# Designing a minibinder against the Serratia Rhs protein

A binder at this site on the type IV secretion protein Rhs from Serratia had to cover exposed aliphatic and aromatic side chains while accommodating the histidines, amides and lysine among them. Burying nonpolar surface is generally favorable, but polar groups that lose their water need new partners. The starting point was a helical minibinder of 71 residues.

Target sequence: MVTPKGKSRKLSTGEITLSRYIYKNSIDYSRVMVHNGSYFPFGLQNEDTAVTPNGEIYFMPKRFKEDFSIANANDQHWFIHEMAHVW

Starting binder sequence: SLEDEFRRVLAFLEGEPSEESAALFLAFIRRLGEKGSDSARRLVIRFLRDPSSMDAEDRRELFEIFAELAQ

Computed backbone of the complex, before any changes:
Amino acid sequence: MVTPKGKSRKLSTGEITLSRYIYKNSIDYSRVMVHNGSYFPFGLQNEDTAVTPNGEIYFMPKRFKEDFSIANANDQHWFIHEMAHVW
Amino acid sequence: SLEDEFRRVLAFLEGEPSEESAALFLAFIRRLGEKGSDSARRLVIRFLRDPSSMDAEDRRELFEIFAELAQ
């Protein structure tokens, strides 16, 4: 499944499993959305930043992944860190 | 060694991940989820959110958790 630019997806099964090791039931995983695009108007979010307002994570398309649980170490860390802001 | 593995887990928590440190970290959090206490998880979450807030005593406590779960 491909998430188009400007759209969002729910957490993958792998992302939920990974998050549950740390966060357990303290996060309502069904409410977390991962956005493929800028939170700021006109795409003004920096390409290498993530913004996590209201429990939803916004990655710019260059850094967005369909499943961070199988991504490289840097992206896995980044996802886990952003989930701490969701928490 | 256990100390060497912990240093790699600590590097991951401090935002300097490698493929090896990510693998060790994932193994650590799996054990933490299976048999770690709520306080152990909260310490790890605090580290993930803000590594600069952690002092030497916090790092020592984290190592004790890591070592206990490795058994």

All structures were computed, and every effect described here reflects a model's assessment of the interface rather than a measurement. Each variant was compared with its parent sequence, the best design up to that point, and mutations were carried forward only where stated.

## The helical face and adjoining loop

The first variant combined R30Y and L48W. Binder Arg30 had lain against target Tyr21 and hydrogen-bonded to it, while binder Leu48 had touched target Ile80 and bonded through its backbone to target His81. By the model's reckoning, this was a far weaker binder than the parent sequence. It could not be placed reliably on the target. The bulky rings may not have fitted, but neither mutation could be blamed individually.

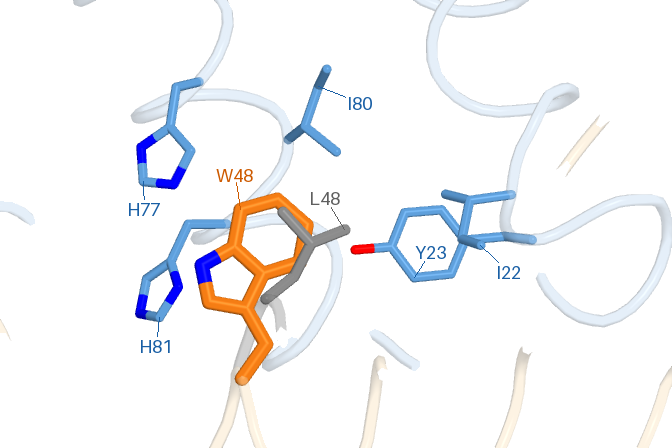
L48W near target Ile80 and His81, with the old side chain in gray, the new one in orange and target residues in blue. In every panel, a dashed line is a polar contact in that particular model; the text goes by what most predictions agree on, which may be fewer bonds.

P17Y and I45M changed a loop proline resting on target Ala73, Asn74 and His77 and an isoleucine set against target Ile22, Tyr23 and Trp87. Against the target, the pair made for a worse predicted binder. The methionine kept the isoleucine's partners, whereas the tyrosine reached only target Asn74. A poorer loop fit was plausible, though the two effects were not separated.

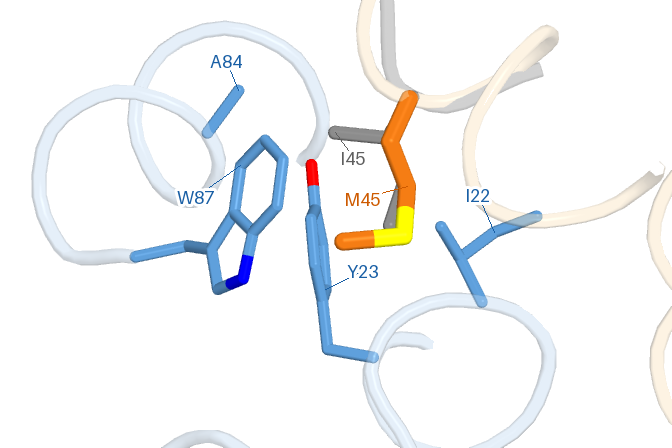
I45M with target Ile22, Tyr23, Ala84 and Trp87.

L26Y replaced a leucine in binder helix 2 that had touched target Leu18. Predicted binding by this variant surpassed that of the parent sequence. The tyrosine retained that contact and extended to target Gln76, while binder Arg41 and Val44 gained contacts with target Ile22. The longer side chain may have helped seat this version of the binder, and L26Y was carried forward.

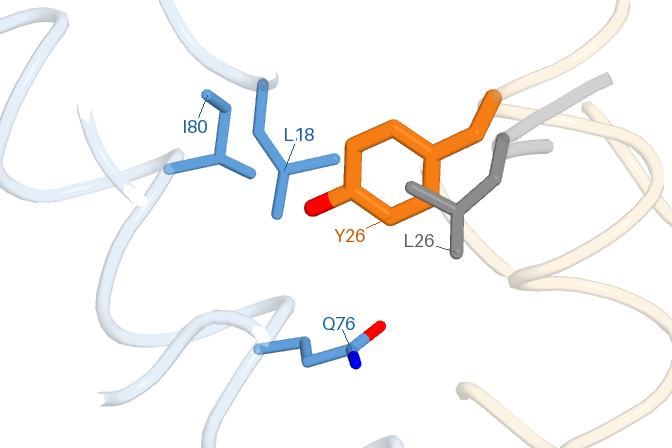
L26Y with target Leu18, Gln76 and Ile80.

## Around target His77

P17N altered the binder proline that lay against target Ala73, Asn74 and His77. Should the binder carry this mutation, its affinity was expected to fall. The asparagine kept those neighbors and added a hydrogen bond to target Asn74, but binder Phe12 lost touch with target Ile80. Proline restricts the backbone, and that rigidity may have been worth more than the new bond.

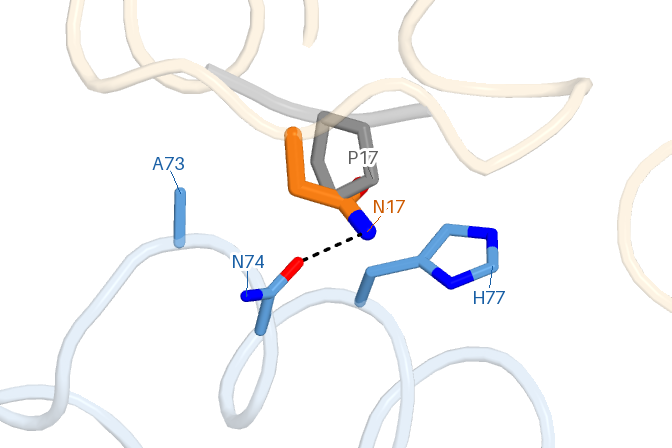
P17N with target Ala73, Asn74 and His77.

F12A removed a ring in binder helix 1 that had contacted target His77 and Ile80. Relative to the parent sequence, it weakened the modelled association. The backbone hydrogen bond to target His77 survived, and binder Phe25 took up the ring's former partners. However, binder Pro17 left target Ala73 and Asn74, and binder Glu19 lost its bond to the target Ala73 backbone, suggesting a less secure loop in this background.

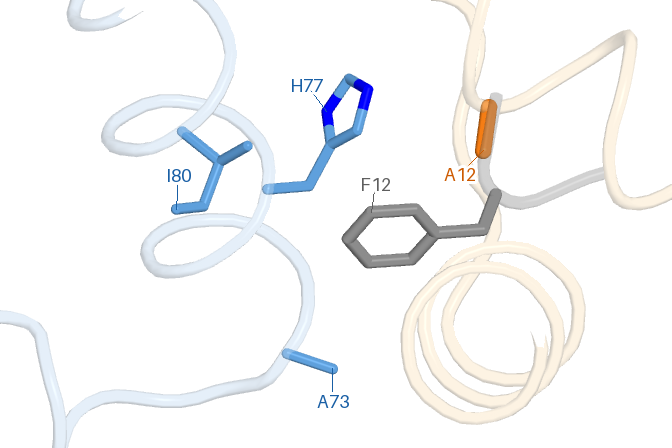
F12A with target Ala73, His77 and Ile80.

## Target Ile22 to Lys24 and the His77 flank

G15S and R41M came together. Binder Gly15 had only grazed target His77, whereas binder Arg41 had lain against target Ile22 and Lys24 and bonded to the backbone of the former. The bottom line was poorer predicted binding. The serine remained peripheral, and the methionine kept only the nonpolar contact with target Ile22. Losing the arginine's other interactions may have mattered, although its share was not isolated.

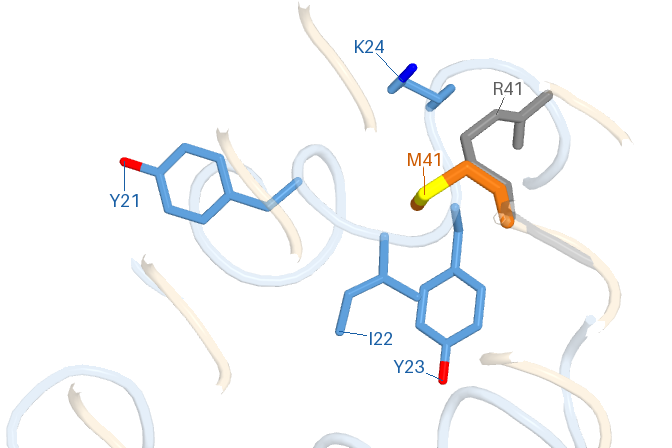
R41M with target Tyr21, Ile22, Tyr23 and Lys24.

I45A shortened the side chain in binder helix 3 that met target Ile22, Tyr23 and Trp87. The model judged this variant a stronger binder than the parent sequence. Alanine still touched target Tyr23 and Trp87, and binder Ile29 reached target Leu18, although several other contacts disappeared. A lone methyl group probably let the helix settle more comfortably against the aromatic residues. I45A joined L26Y in the parent sequence.

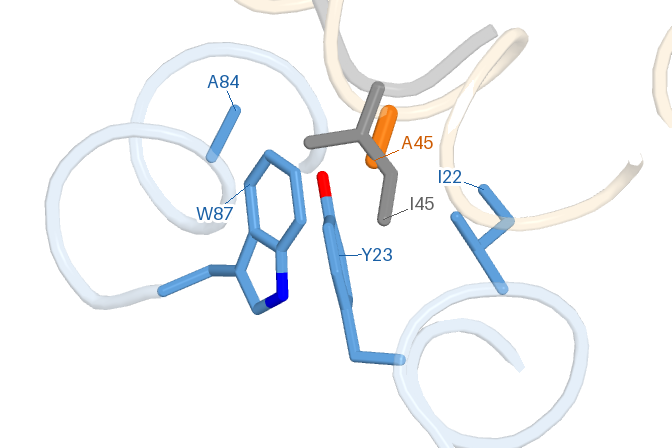
I45A with target Ile22, Tyr23, Ala84 and Trp87.

F12S and A45T introduced hydroxyl groups where binder Phe12 had touched target His77 and binder Ala45 had touched target Tyr23 and Trp87. Together they made for a much worse binder in the prediction. No dependable arrangement of the complex emerged, so any penalty for burying polar groups remained conjecture.

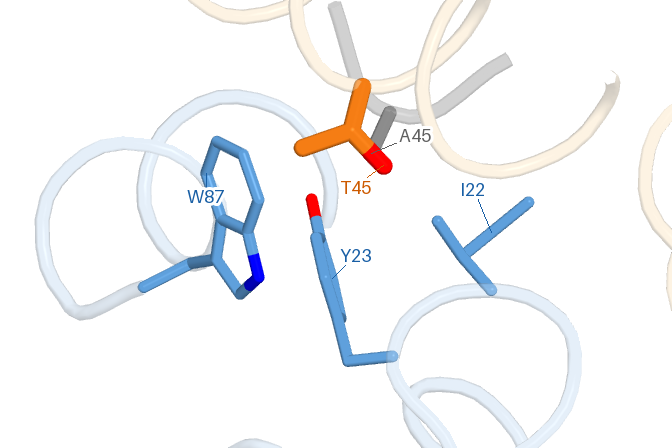
A45T with target Ile22, Tyr23 and Trp87.

F12S was then tried alone, again replacing the ring beside target His77. Computed binding trailed far behind that of the parent sequence. Serine preserved the backbone hydrogen bond, but the binder shifted, and its Pro17, Ile29 and Leu48 lost contact with target Ala73, Leu18 and Ile80, respectively. A small polar residue apparently unsettled the wider interface, enough that the previous result said little about A45T.

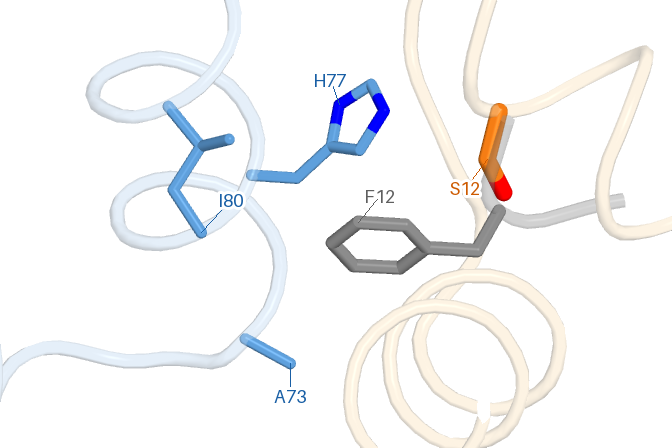
F12S with target Ala73, His77 and Ile80.

## The patch around target Ala84 and Trp87

R49W exchanged a binder arginine that rested on target Ala84. With tryptophan there, affinity was predicted to drop. The new side chain kept that contact and both touched and hydrogen-bonded to target His85, while binder Ile29 parted from target Leu18. The local gains may have come at the expense of fit elsewhere.

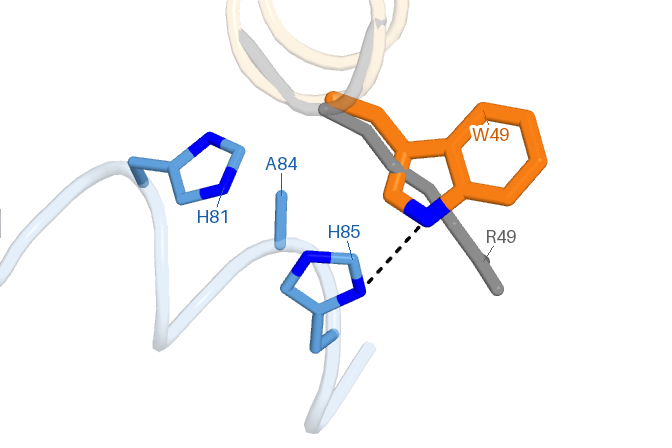
R49W with target His81, Ala84 and His85.

R49M put a flexible, uncharged chain in place of the same arginine beside target Ala84. Compared with the parent sequence, it weakened the predicted association. Methionine touched target Ala84, His85 and Trp87, and binder Ile29 again lost target Leu18. Broader nonpolar contact seemed a poor substitute for arginine's charged tip.

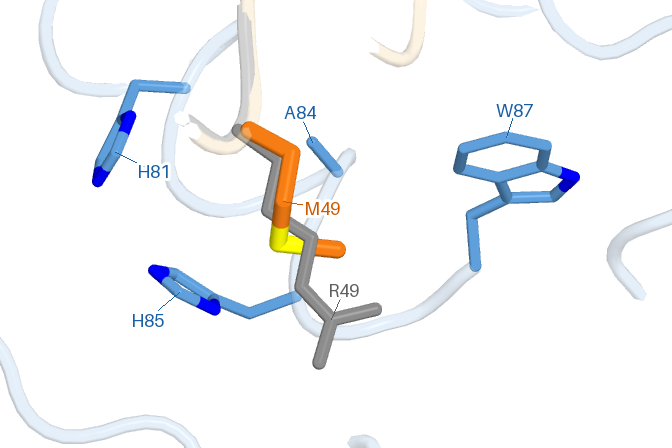
R49M with target His81, Ala84, His85 and Trp87.

A45V enlarged the binder alanine facing target Tyr23 and Trp87. The computed verdict was much poorer binding. Valine kept these partners and reached target Ile22, and further contacts appeared elsewhere, though binder Ile29 left target Leu18. Like the original isoleucine, valine branches close to the backbone, which may have been awkward in this space and is less favorable in a helix.

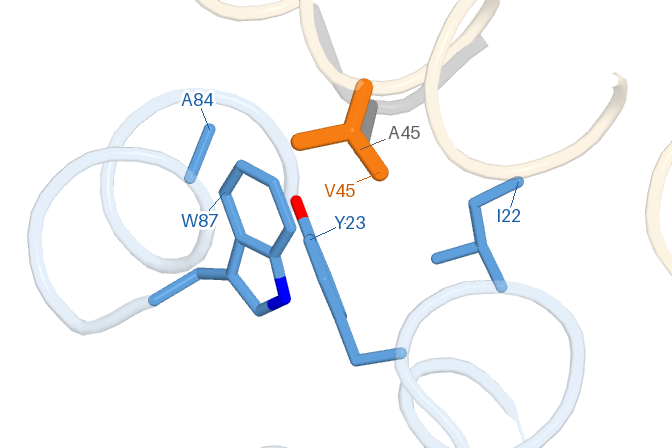
A45V with target Ile22, Tyr23, Ala84 and Trp87.

R49A cut back the binder arginine that contacted target Ala84. By the model's estimate, the variant bound more weakly than the parent sequence. Alanine only skimmed target His81, Ala84 and His85. Since aromatic, flexible and small replacements had all fallen short, arginine's combination of reach and polarity probably suited this edge.

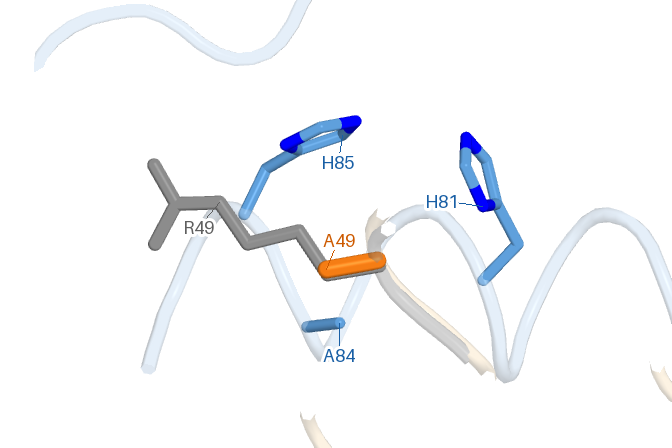
R49A with target His81, Ala84 and His85.

## Along target Leu18 to Lys24 and across to Gln76

R41E reversed the charge of a binder arginine that touched target Ile22 and the similarly positive target Lys24. Against the target, it made for a far worse modelled binder. Glutamate formed a salt bridge with the lysine but gave up target Ile22, and binder Ala22 and Ile29 lost target Ala73 and Leu18, respectively. The charge pair apparently could not replace the fit of arginine's longer chain.

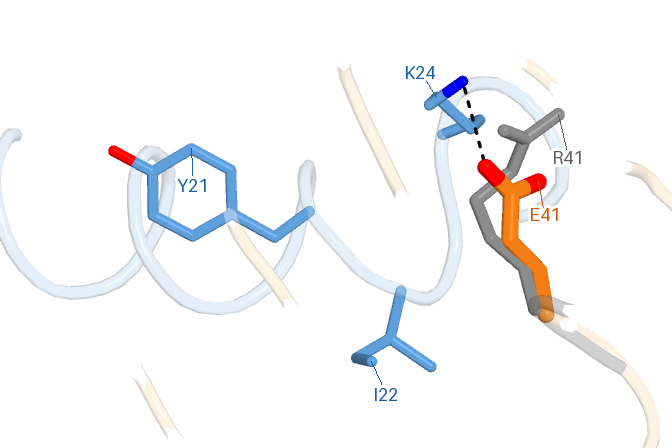
R41E with target Tyr21, Ile22 and Lys24.

Y26L and R42D changed the tyrosine lying on target Leu18 and an arginine at the fringe of target Trp87. Predicted binding resembled that of the parent sequence, which was retained. The leucine made only glancing contact with target Leu18 and Gln76, the aspartate settled against target Trp87, and binder Phe25 reached target Ile80. The mutations may each have been neutral or may have offset one another.

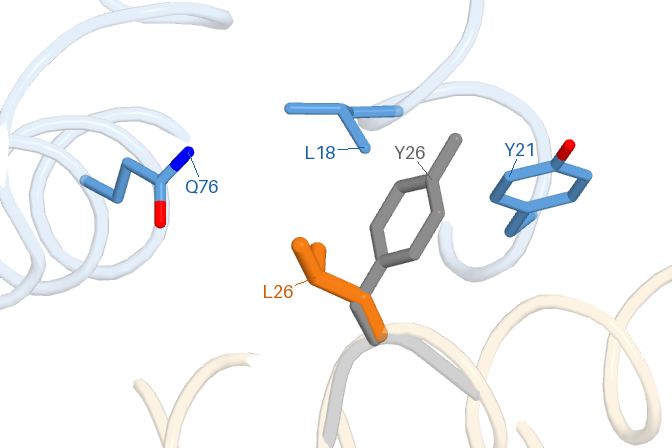
Y26L with target Leu18, Tyr21 and Gln76.

R41Y placed a ring where the binder arginine had met target Ile22 and Lys24. Should the binder carry it, affinity was expected to fall sharply. Tyrosine touched the same residues, and binder Phe25 and Leu48 gained target Ile22. As with R41E, however, binder Ala22 and Ile29 lost target Ala73 and Leu18, suggesting that replacing the arginine disturbed the seating of binder helix 2.

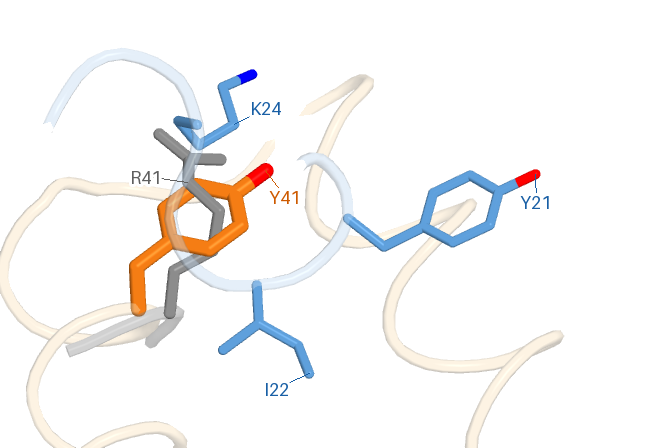
R41Y with target Tyr21, Ile22 and Lys24.

F12A and Y26L together replaced the binder rings that touched target His77 and Leu18, respectively. Relative to the parent sequence, the pair strengthened the predicted association, and both were carried forward. The alanine kept the backbone bond to target His77, and the leucine now lay against target Ala73 and Gln76. Binder Glu19 bonded to the backbones of target Ala73 and Asn74 as binder Pro17 withdrew from them. The smaller side chains may jointly have allowed a new fit, since F12A had been unfavorable alongside binder Tyr26 and Ile45, but neither mutation could be credited alone.

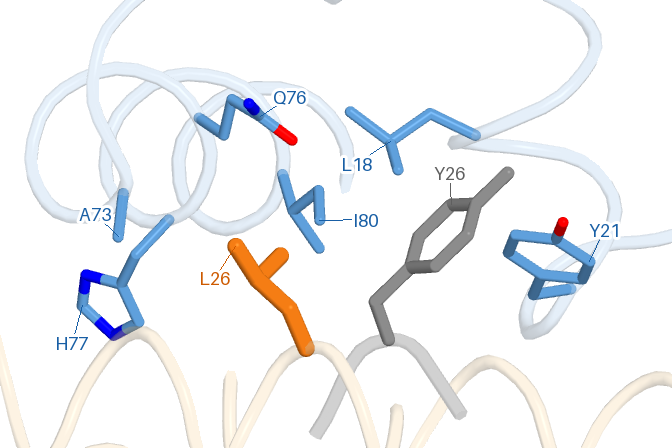
Y26L with target Leu18, Tyr21, Ala73, Gln76, His77 and Ile80.

## The contacts at target Tyr23 and Ala73

A45F substituted an aromatic ring for the binder methyl group beside target Tyr23 and Trp87. The upshot was far poorer predicted binding. Phenylalanine touched target Tyr23 and Ala84 but no longer Trp87, and the backbone hydrogen bond between binder Gly33 and target Tyr21 was lost. The ring probably needed more room than the site offered.

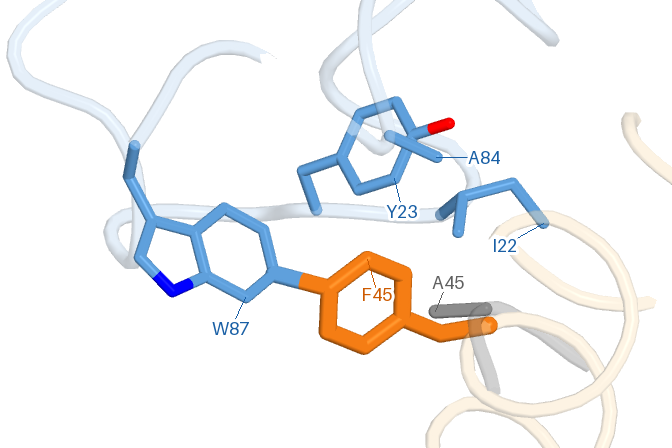
A45F with target Ile22, Tyr23, Ala84 and Trp87.

A22T modified an alanine in binder helix 2 that sat against target Ala73 and Asn74. The model rated this variant a weaker binder than the parent sequence. Threonine touched target Ala73 and His77 and hydrogen-bonded to target Asn74, but binder Glu19 lost its hold on the backbone there. The larger side chain seemed to displace more useful interactions than it supplied.

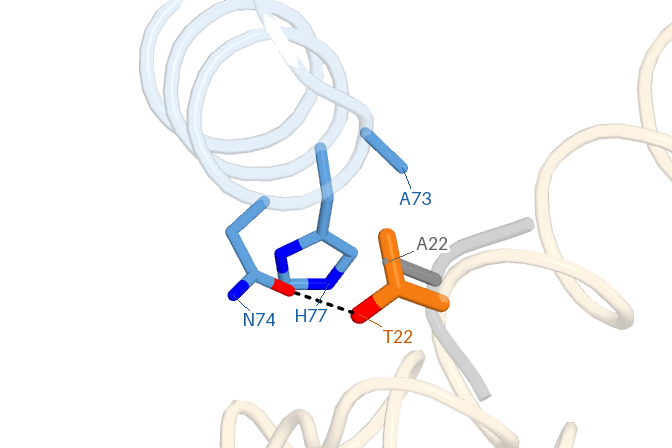
A22T with target Ala73, Asn74 and His77.

## The interface as a whole

The best design arose from the variant combining F12A and Y26L and was predicted to bind far better than the starting sequence. Because binder position 26 had returned to leucine, it differed from the start only by F12A and I45A.

Final binder sequence: SLEDEFRRVLAALEGEPSEESAALFLAFIRRLGEKGSDSARRLVARFLRDPSSMDAEDRRELFEIFAELAQ

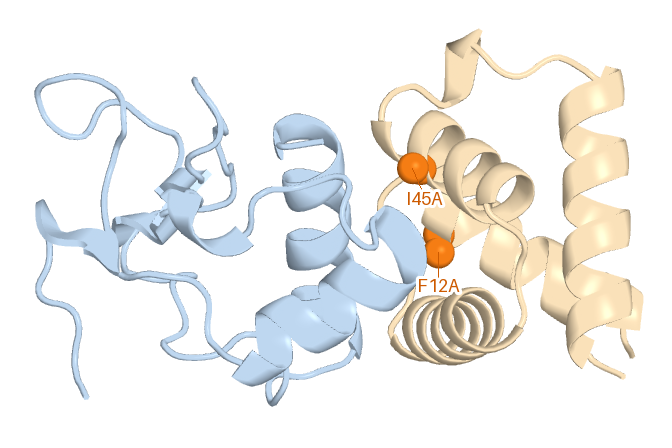
The whole final complex, with the target in pale blue, the binder in pale orange and the side chains that differ from the start as orange spheres.

The predictions favored a largely nonpolar face on binder helix 2, where Ala22, Phe25, Leu26 and Ile29 covered target Tyr21, Ile22 and the helical face from Ala73 to Ile80. Around it, binder Glu19 bonded to target Ala73 and Asn74, and the binder backbone at positions 12, 33 and 48 supplied further hydrogen bonds. Of these, binder Glu19, Phe25, Ile29 and Gly33 were never varied, so their roles rested on modelled contacts alone.

Among the binder positions tested, the predictions favored alanine at 45 and 22, proline at 17, and arginine at 41 and 49, even with target Lys24 close to position 41. Binder positions 12 and 26 depended on context: with Ala45 present, alanine and leucine together were preferred to phenylalanine and tyrosine. The choices to avoid were serine at 12, branched or bulky residues at 45, threonine at 22, and glutamate or tyrosine at 41. More generally, the predictions did not reward an added hydrogen bond or salt bridge for its own sake, and each had to be weighed against what changed across the rest of the interface.